# Designing a nanobody against an archaeal aminotransferase-fold protein

The surface this nanobody covers is largely helical, with exposed methionine and phenylalanine side chains among charged and polar neighbours. It belongs to an aminotransferase class III-fold pyridoxal phosphate-dependent enzyme from a Candidatus Poseidoniales archaeon.

The target, possibly one domain of the enzyme: MTTNPRALETAVAVLGQITPELRTNIRERGNELVEKLTALAEKMPEIILKVQGTGLLCSAELDPETHQVVGFGQVEELCRTMGLGIIHGGKNALRFTPHFGITSEEIDLIIEIVERALIFHANDNS

The starting nanobody: QVQLVESGGGLVQVGGSLRLSCVVSGSISSISIMGWYRQAPGKRREMVADITYKGSALYAGSVKGRFTISRDNAKKTSYLQMNNVKPEDTGVYYCRLFSPPSYWGQGTQVTVSS

Predicted complex (target, then binder):
């Protein structure tokens, strides 16, 4: 496998921007995000089936019988309407890939928007 | 070119009622969420109520049972019925449209007097 020298130089420059402080934030805020998503899942065990995460890469799998992630008016679109950009993935999961410098306040906002979207979805479709 | 115009603010006695209206000019999405927010002097702007296009509503705990949000999609209008008002309800009330991006009205003052 061969590597373009310019691509290698770009990769080195990007890796060089991940300071010890940013690595600490990724670890600490990643743990915080998973913990808070798990707490939300405990409040809504019939809706959020599983929370997984490593660092800031987190997912929350939803029960497809009650809450579809993808589709018009579904959870991903409700989140996006309220200003939370998320990625769908797996079998009906919300995927979170926040920026490396995310703050605890931004994590709290993520949790709030997700909770609102799930409640709105349940109420609109009951 | 979305614009939000609030009306209905003013002076109201403790325990009284007031109805706020917000009219949206321009196009709105059938997945939009409309809301009312308020800001007291020296405090952060806080959510009062949000309502989906289908009419499902969420309320701040401090206003549950006293305030009712509704919307008329044909008129592109949301309403906030404020009943049994308290001094802590005093503030500037802002209409919000969640339709990426968010849009805000200019605000209407509500003052609760004893």
């Amino acid at each position: 496998m061969t590597t373009n020298p310019r691509a290698l130089e770009t990769a080195v420059a990007v890796l060089g921007q991940i300071t010890p402080e940013l690595r600490t934030n990724i670890r600490e805020r990643g743990n915080e995000l998973v913990e808070k998503l798990t707490a939300l899942a405990e409040k809504m065990p019939e809706i959020i089936l599983k929370v997984q995460g490593t660092g800031l890469l987190c997912s929350a799998e939803l029960d497809p019988e009650t809450h579809q992630v993808v589709g018009f008016g579904q959870v991903e679109e409700l989140c996006r309407t309220m200003g939370l950009g998320i990625i769908h993935g797996g079998k009906n999961a919300l995927r979170f890939t926040p920026h490396f410098g995310i703050t605890s306040e931004e994590i709290d906002l993520i949790i709030e928007i997700v909770e609102r979207a799930l409640i709105f979805h349940a109420n609109d479709n009951s | 070119q979305v614009q939000l115009v609030e009306s209905g603010g003013g002076l109201v006695q403790v325990g009284g009622s007031l109805r706020l209206s917000c009219v949206v000019s321009g196009s709105i999405s059938s997945i939009s969420i409309m809301g009312w927010y308020r800001q007291a002097p020296g405090k952060r702007r806080e959510m009062v109520a949000d309502i989906t296009y289908k009419g499902s509503a969420l309320y701040a705990g401090s206003v549950k049972g006293r305030f009712t949000i509704s919307r008329d999609n044909a008129k592109k209008t949301s309403y906030l019925q404020m009943n049994n008002v308290k001094p802590e309800d005093t503030g500037v009330y802002y209409c919000r449209l969640f339709s990426p991006p968010s849009y805000w009205g200019q605000g209407t003052q509500v003052t609760v007097s004893s």

All structures and binding effects described here are computed, and none is measured. Numbering runs sequentially along each chain, without an antibody scheme. Each variant carries one mutation in the parent sequence, meaning the best nanobody so far.

1. Ser56, in the nanobody's CDR2 loop, touches target Asn123 and hydrogen-bonds to both the side chain and backbone of Asp124. What does S56Y do? Result: a large predicted loss. No reliable binding pose emerges, perhaps because tyrosine carries its hydroxyl too far out to reproduce serine's bonds.

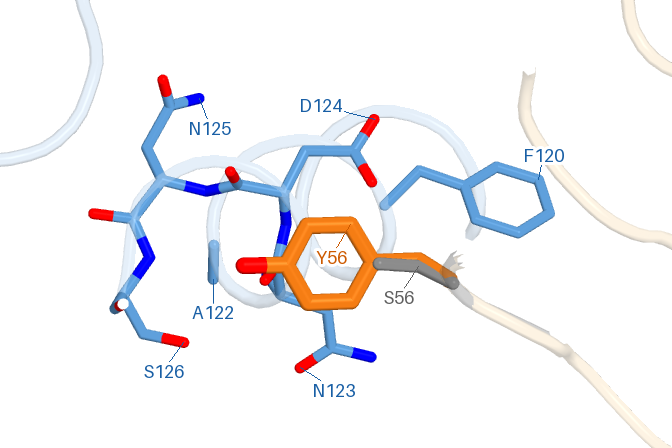
S56Y overlaid on the parent pose, with the old side chain gray, the new one orange, and target residues, including Asn123 and Asp124, blue. Each close-up shows one of several predicted models, with close polar atoms joined by dashes; the discussion ignores those that don't recur across predictions.

2. Lys54 of CDR2 rests against target Asp124. How does K54R, which keeps the positive charge, compare? Result: predicted affinity falls sharply. The complex cannot be modelled with confidence, suggesting that lysine's shape or flexibility matters beyond its charge.

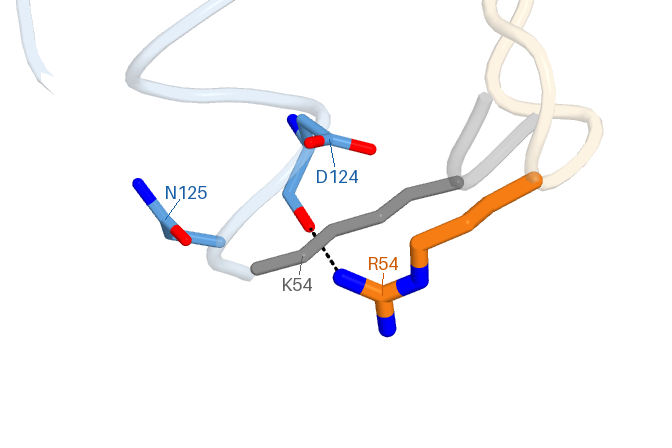
K54R beside target Asp124 and Asn125.

3. Asp50 of CDR2 forms a salt bridge with target Arg116 and touches Phe120. What follows from D50Q? Result: the predicted loss is large. The nanobody's placement becomes uncertain, plausibly because a neutral amide cannot replace the charge pairing.

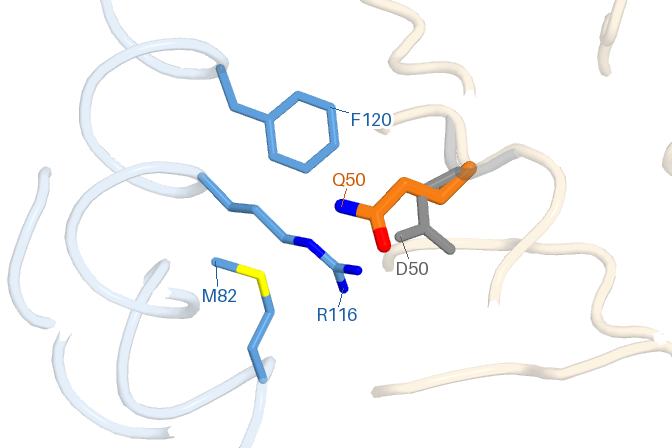
D50Q overlaid on the parent pose near target Met82, Arg116 and Phe120.

4. Leu58 of CDR2 lies against target Arg116, Ile119 and Phe120. How does the aromatic ring of L58F fare there? Result: predicted affinity drops steeply. There is no dependable pose to inspect, but a rigid ring may fit this surface less well than leucine's forked tip.

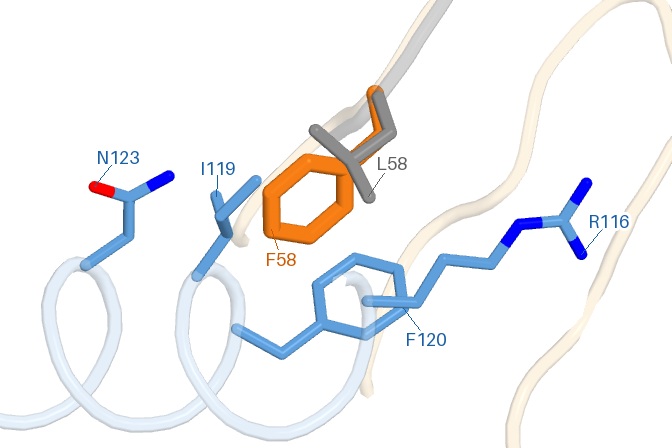
L58F overlaid on the parent pose near target Arg116, Ile119 and Phe120.

5. Ile33 of CDR1 contacts target Thr81, Met82 and Phe120. What happens when I33N makes it polar? Result: a large predicted loss, with no convincing pose. An amide probably gives up favorable contacts with water for little return on this mostly hydrophobic patch.

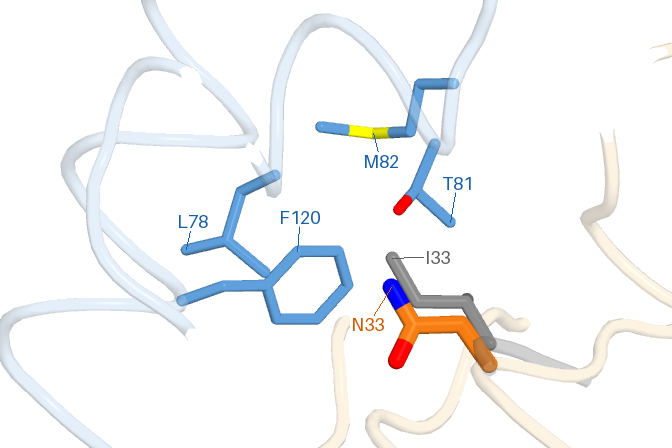
I33N overlaid on the parent pose near target Thr81, Met82 and Phe120.

6. What if S56F puts a hydrophobic ring where serine meets target Asn123 and Asp124? Result: predicted affinity falls far below the parent's. The binding geometry is unresolved, and the likely causes are added bulk and the removal of serine's hydrogen bonds.

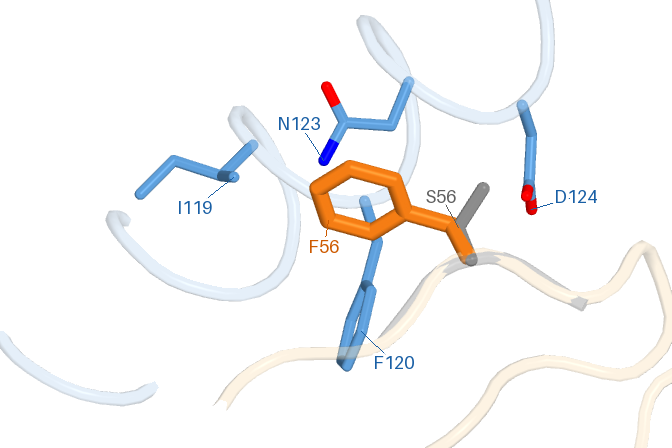
S56F overlaid on the parent pose near target Phe120, Asn123 and Asp124.

7. Nanobody Asp50 touches both the charged Arg116 and the aromatic Phe120 of the target. How does the hydrophobic mutation D50L fare? Result: a heavy predicted loss, without a trustworthy pose. Leucine and glutamine both remove the negative charge, which points to the salt bridge as the important interaction.

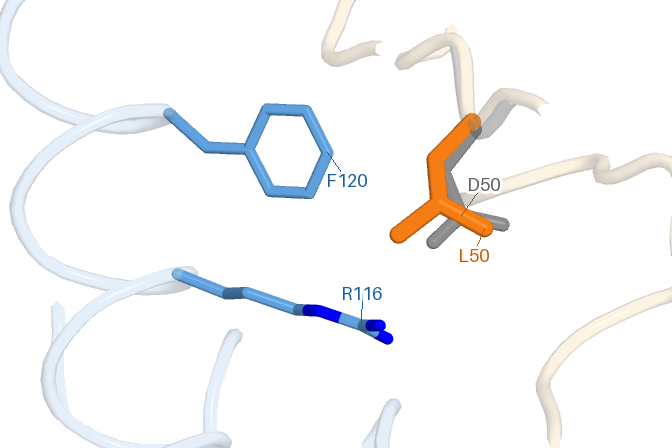
D50L overlaid on the parent pose near target Arg116 and Phe120.

8. L58I moves the branch in the side chain that meets target Arg116, Ile119 and Phe120. Does the isomer make a difference? Result: predicted affinity falls, though less than with phenylalanine. The pose is uncertain, and since size and hydrophobicity hardly change, shape seems responsible.

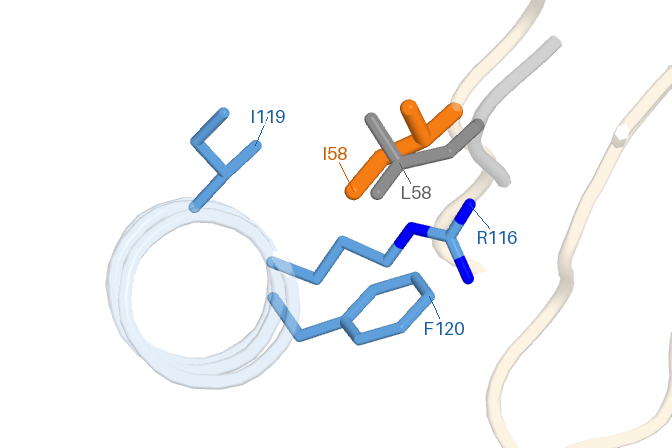
L58I beside target Arg116, Ile119 and Phe120.

9. Ile31 of CDR1 leans on target Phe72 and Glu77. What comes of trimming one carbon with I31V? Result: predicted affinity is essentially unchanged, and the parent sequence keeps isoleucine. Valine reaches the same partners, so the extra carbon appears dispensable.

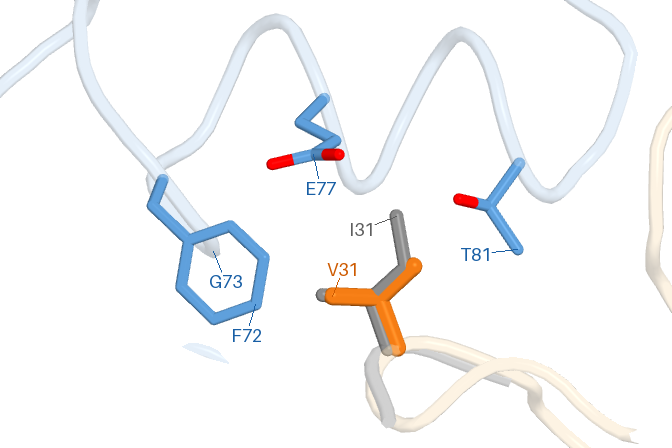
I31V beside target Phe72 and Glu77.

10. L58Y offers a ring and a hydroxyl where leucine meets target Arg116, Ile119 and Phe120. What is the effect? Result: a predicted loss, with no well-defined pose. Leucine's shape again seems preferred, although the contacts do not explain why tyrosine costs less than phenylalanine.

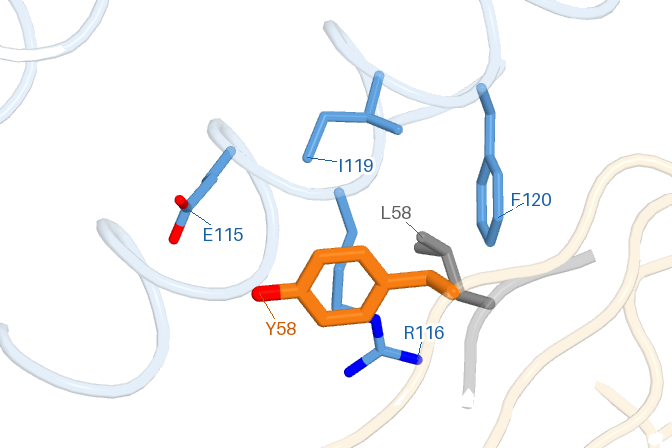
L58Y beside target Glu115, Arg116, Ile119 and Phe120.

11. Phe98 of CDR3 sits against target Thr81 and Met82. What happens when F98M exchanges its ring for a flexible chain? Result: predicted affinity rises, and F98M enters the parent sequence. Methionine keeps both partners and may adapt to them more easily. Elsewhere, nanobody Asp50 loses contact with target Phe120, and nanobody Leu58 with target Ile119.

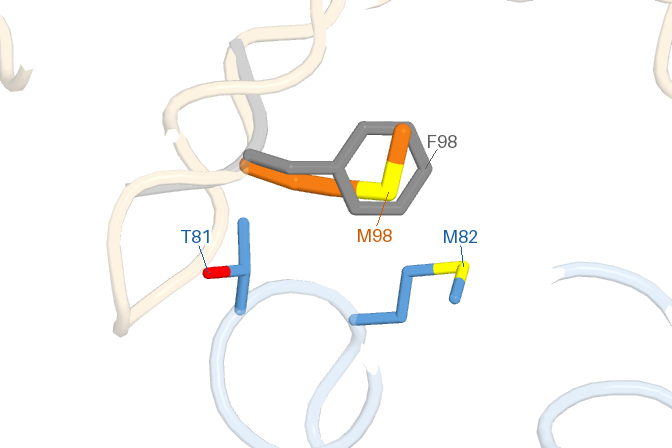
F98M beside target Thr81 and Met82.

12. In this parent, Ser56 still touches target Asn123 and hydrogen-bonds to Asp124. How does S56Y behave alongside Met98? Result: once more, a large predicted loss and no reliable pose. The CDR3 mutation apparently does nothing to accommodate a ring here.

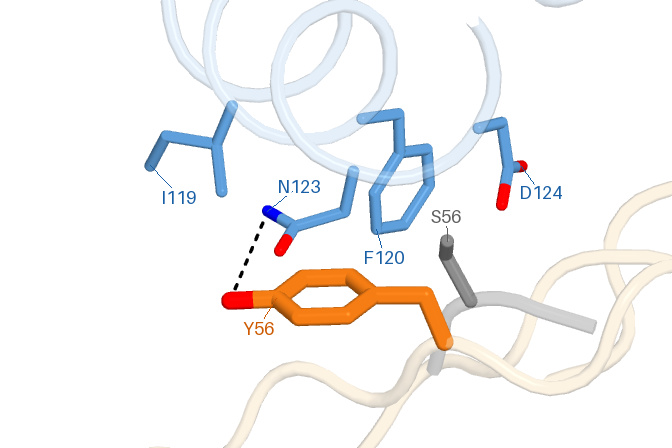
S56Y beside target Phe120, Asn123 and Asp124.

13. Nanobody Leu58 now contacts target Arg116 and Phe120. What does the smaller, polar ring of L58H do? Result: predicted affinity falls sharply, and the placement is uncertain. Histidine probably matches neither the shape nor the hydrophobicity of leucine.

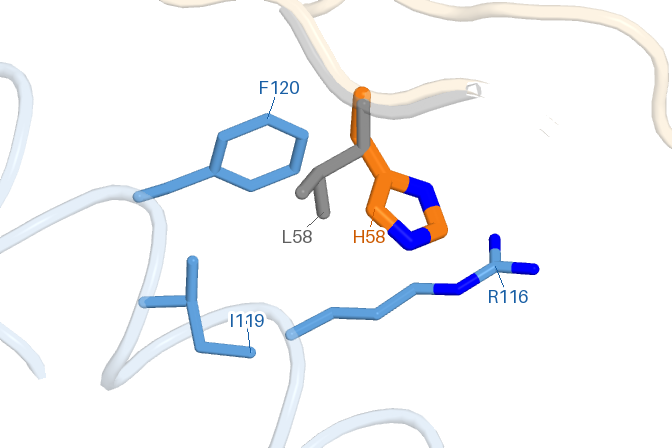
L58H overlaid on the parent pose near target Arg116, Ile119 and Phe120.

14. I31D introduces a negative charge where isoleucine touches target Phe72 and Glu77. How does the interface respond? Result: a large predicted loss, leaving no credible pose. Unlike valine, aspartate would be expected to give up hydrophobic contact and repel the target's glutamate.

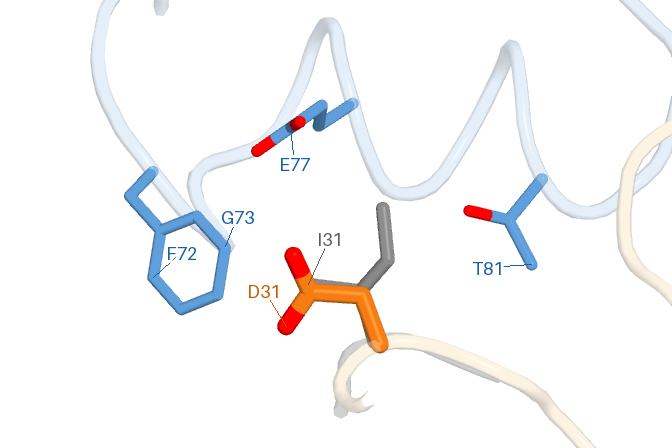
I31D overlaid on the parent pose near target Phe72 and Glu77.

15. Pro100 of CDR3 rests on target Arg80 and Thr81 in the current parent. What does P100L change? Result: a predicted gain, so the mutation is carried forward with F98M. The nanobody shifts, and Leu100 meets target Leu109 while its backbone hydrogen-bonds to that of target Met82. Replacing proline frees the backbone and supplies an amide hydrogen, which may allow this arrangement. Nanobody Tyr37 also gains hydrogen bonds to target Glu112 and Arg116, and Asp50 regains target Phe120, while Ile33 and Met98 leave target Thr81. The benefit may therefore be spread across the interface.

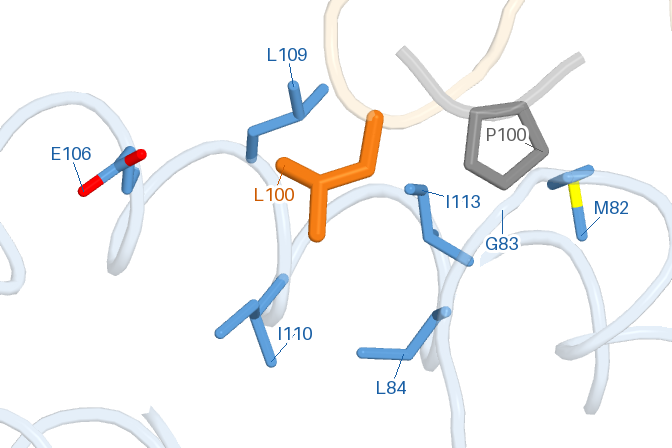
P100L near target Met82, Leu84 and Leu109, with the earlier nanobody overlaid on the new pose.

16. Ser30 of CDR1 only grazes target Thr81. What does the larger side chain of S30I bring? Result: predicted affinity holds about level, and the parent sequence stays as it is. Isoleucine finds no lasting partner, suggesting a peripheral position, although nanobody Ser32 picks up a contact with target Met82.

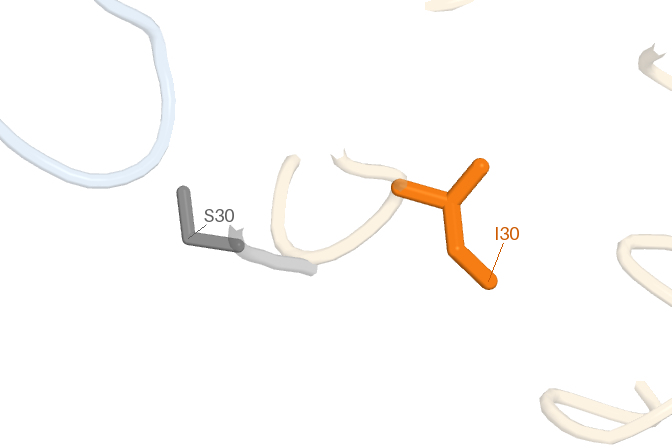
S30I, with the earlier nanobody overlaid on the new pose and no target residue close enough to draw.

17. Nanobody Ser56 now touches target Phe120 and still hydrogen-bonds to Asp124. What if S56R places a positive charge near that aspartate? Result: the predicted loss is large, and no clear pose forms. Arginine, like the two aromatics, is probably too bulky here despite its complementary charge.

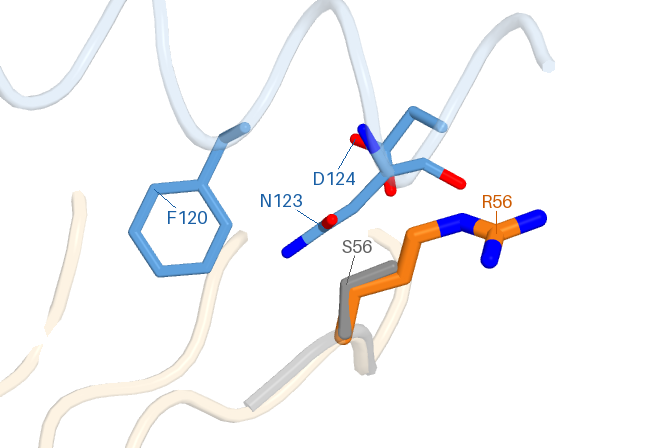
S56R overlaid on the parent pose near target Phe120, Asn123 and Asp124.

18. Thr52 of CDR2 lies against target Phe120. What follows when T52S removes its methyl group? Result: predicted affinity rises greatly, and T52S joins the parent sequence. Serine keeps that contact and hydrogen-bonds to target Asp124, as threonine does in the starting design. Losing the methyl may let the hydroxyl make this bond in the shifted pose. The gain comes even though nanobody Tyr37 loses its bond to target Arg116.

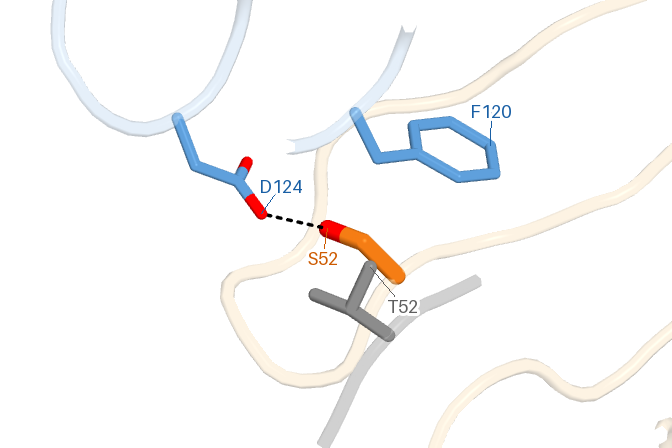
T52S beside target Phe120 and Asp124.

19. Nanobody Leu100 contacts target Leu109 and shares a backbone hydrogen bond with Met82. How does the small, polar side chain of L100S compare? Result: a large predicted loss, so leucine stays. The pose shifts, and serine only brushes target Arg80 and Thr81. Nanobody Tyr37 and Arg96 lose their bonds to target Glu112, and Ile33 leaves target Arg116, while Ile31 gains contact with target Phe72. Serine also has a backbone amide hydrogen, so leucine's side chain seems necessary to hold the arrangement.

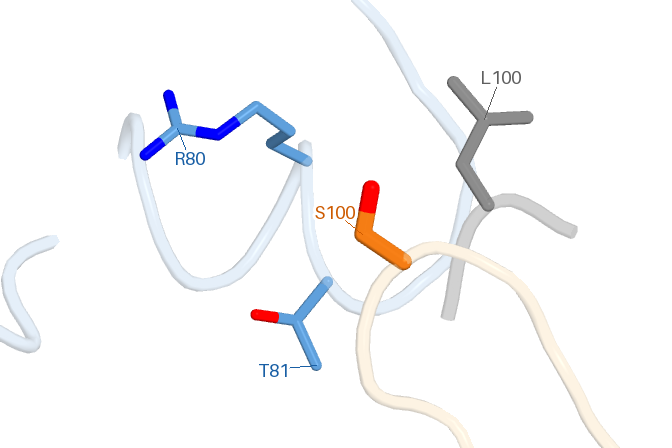
L100S near target Arg80 and Thr81, with the earlier nanobody overlaid on the new pose.

The best design overall combines F98M, P100L and T52S, giving a confidently modelled interface and a large predicted gain over the start.

Its sequence: QVQLVESGGGLVQVGGSLRLSCVVSGSISSISIMGWYRQAPGKRREMVADISYKGSALYAGSVKGRFTISRDNAKKTSYLQMNNVKPEDTGVYYCRLMSLPSYWGQGTQVTVSS

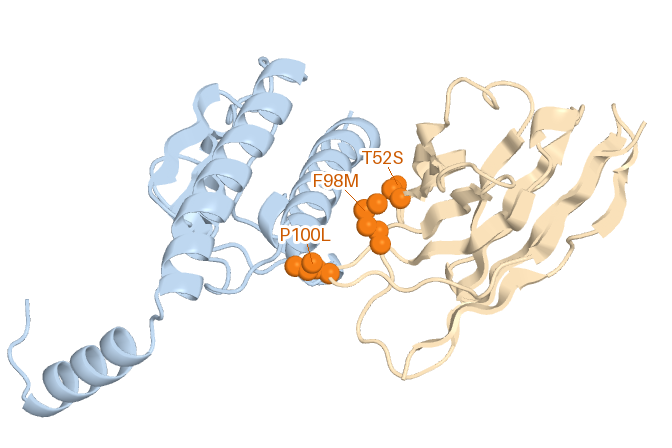
The final complex, with the target pale blue, the nanobody pale orange and the side chains that differ from the start as orange spheres.

The predictions favor a binder whose CDR2 closely fits target Arg116, Phe120 and Asp124. Nanobody Asp50 supplies the negative charge for the arginine, and small hydroxyl side chains at 52 and 56 touch the phenylalanine while hydrogen-bonding to the aspartate. Lysine at 54 and leucine at 58 are preferred over the replacements tried.

Around target Met82, they favor nonaromatic hydrophobic side chains on the nanobody: Ile33, a flexible Met98, and Leu100, which reaches target Leu109 and adds a backbone hydrogen bond. Nanobody Tyr37 and Arg96 pair with target Glu112, though no mutation tests them directly.

The changes predicted to weaken binding are bulk at 56, loss of charge at 50, rings or altered branching at 58, arginine at 54, and small polar residues at 33 or 100. An acid at 31 is also disfavored when that position faces target Glu77. Even conservative mutations deserve a close look, since moving or removing one methyl group in CDR2 can change predicted affinity in either direction.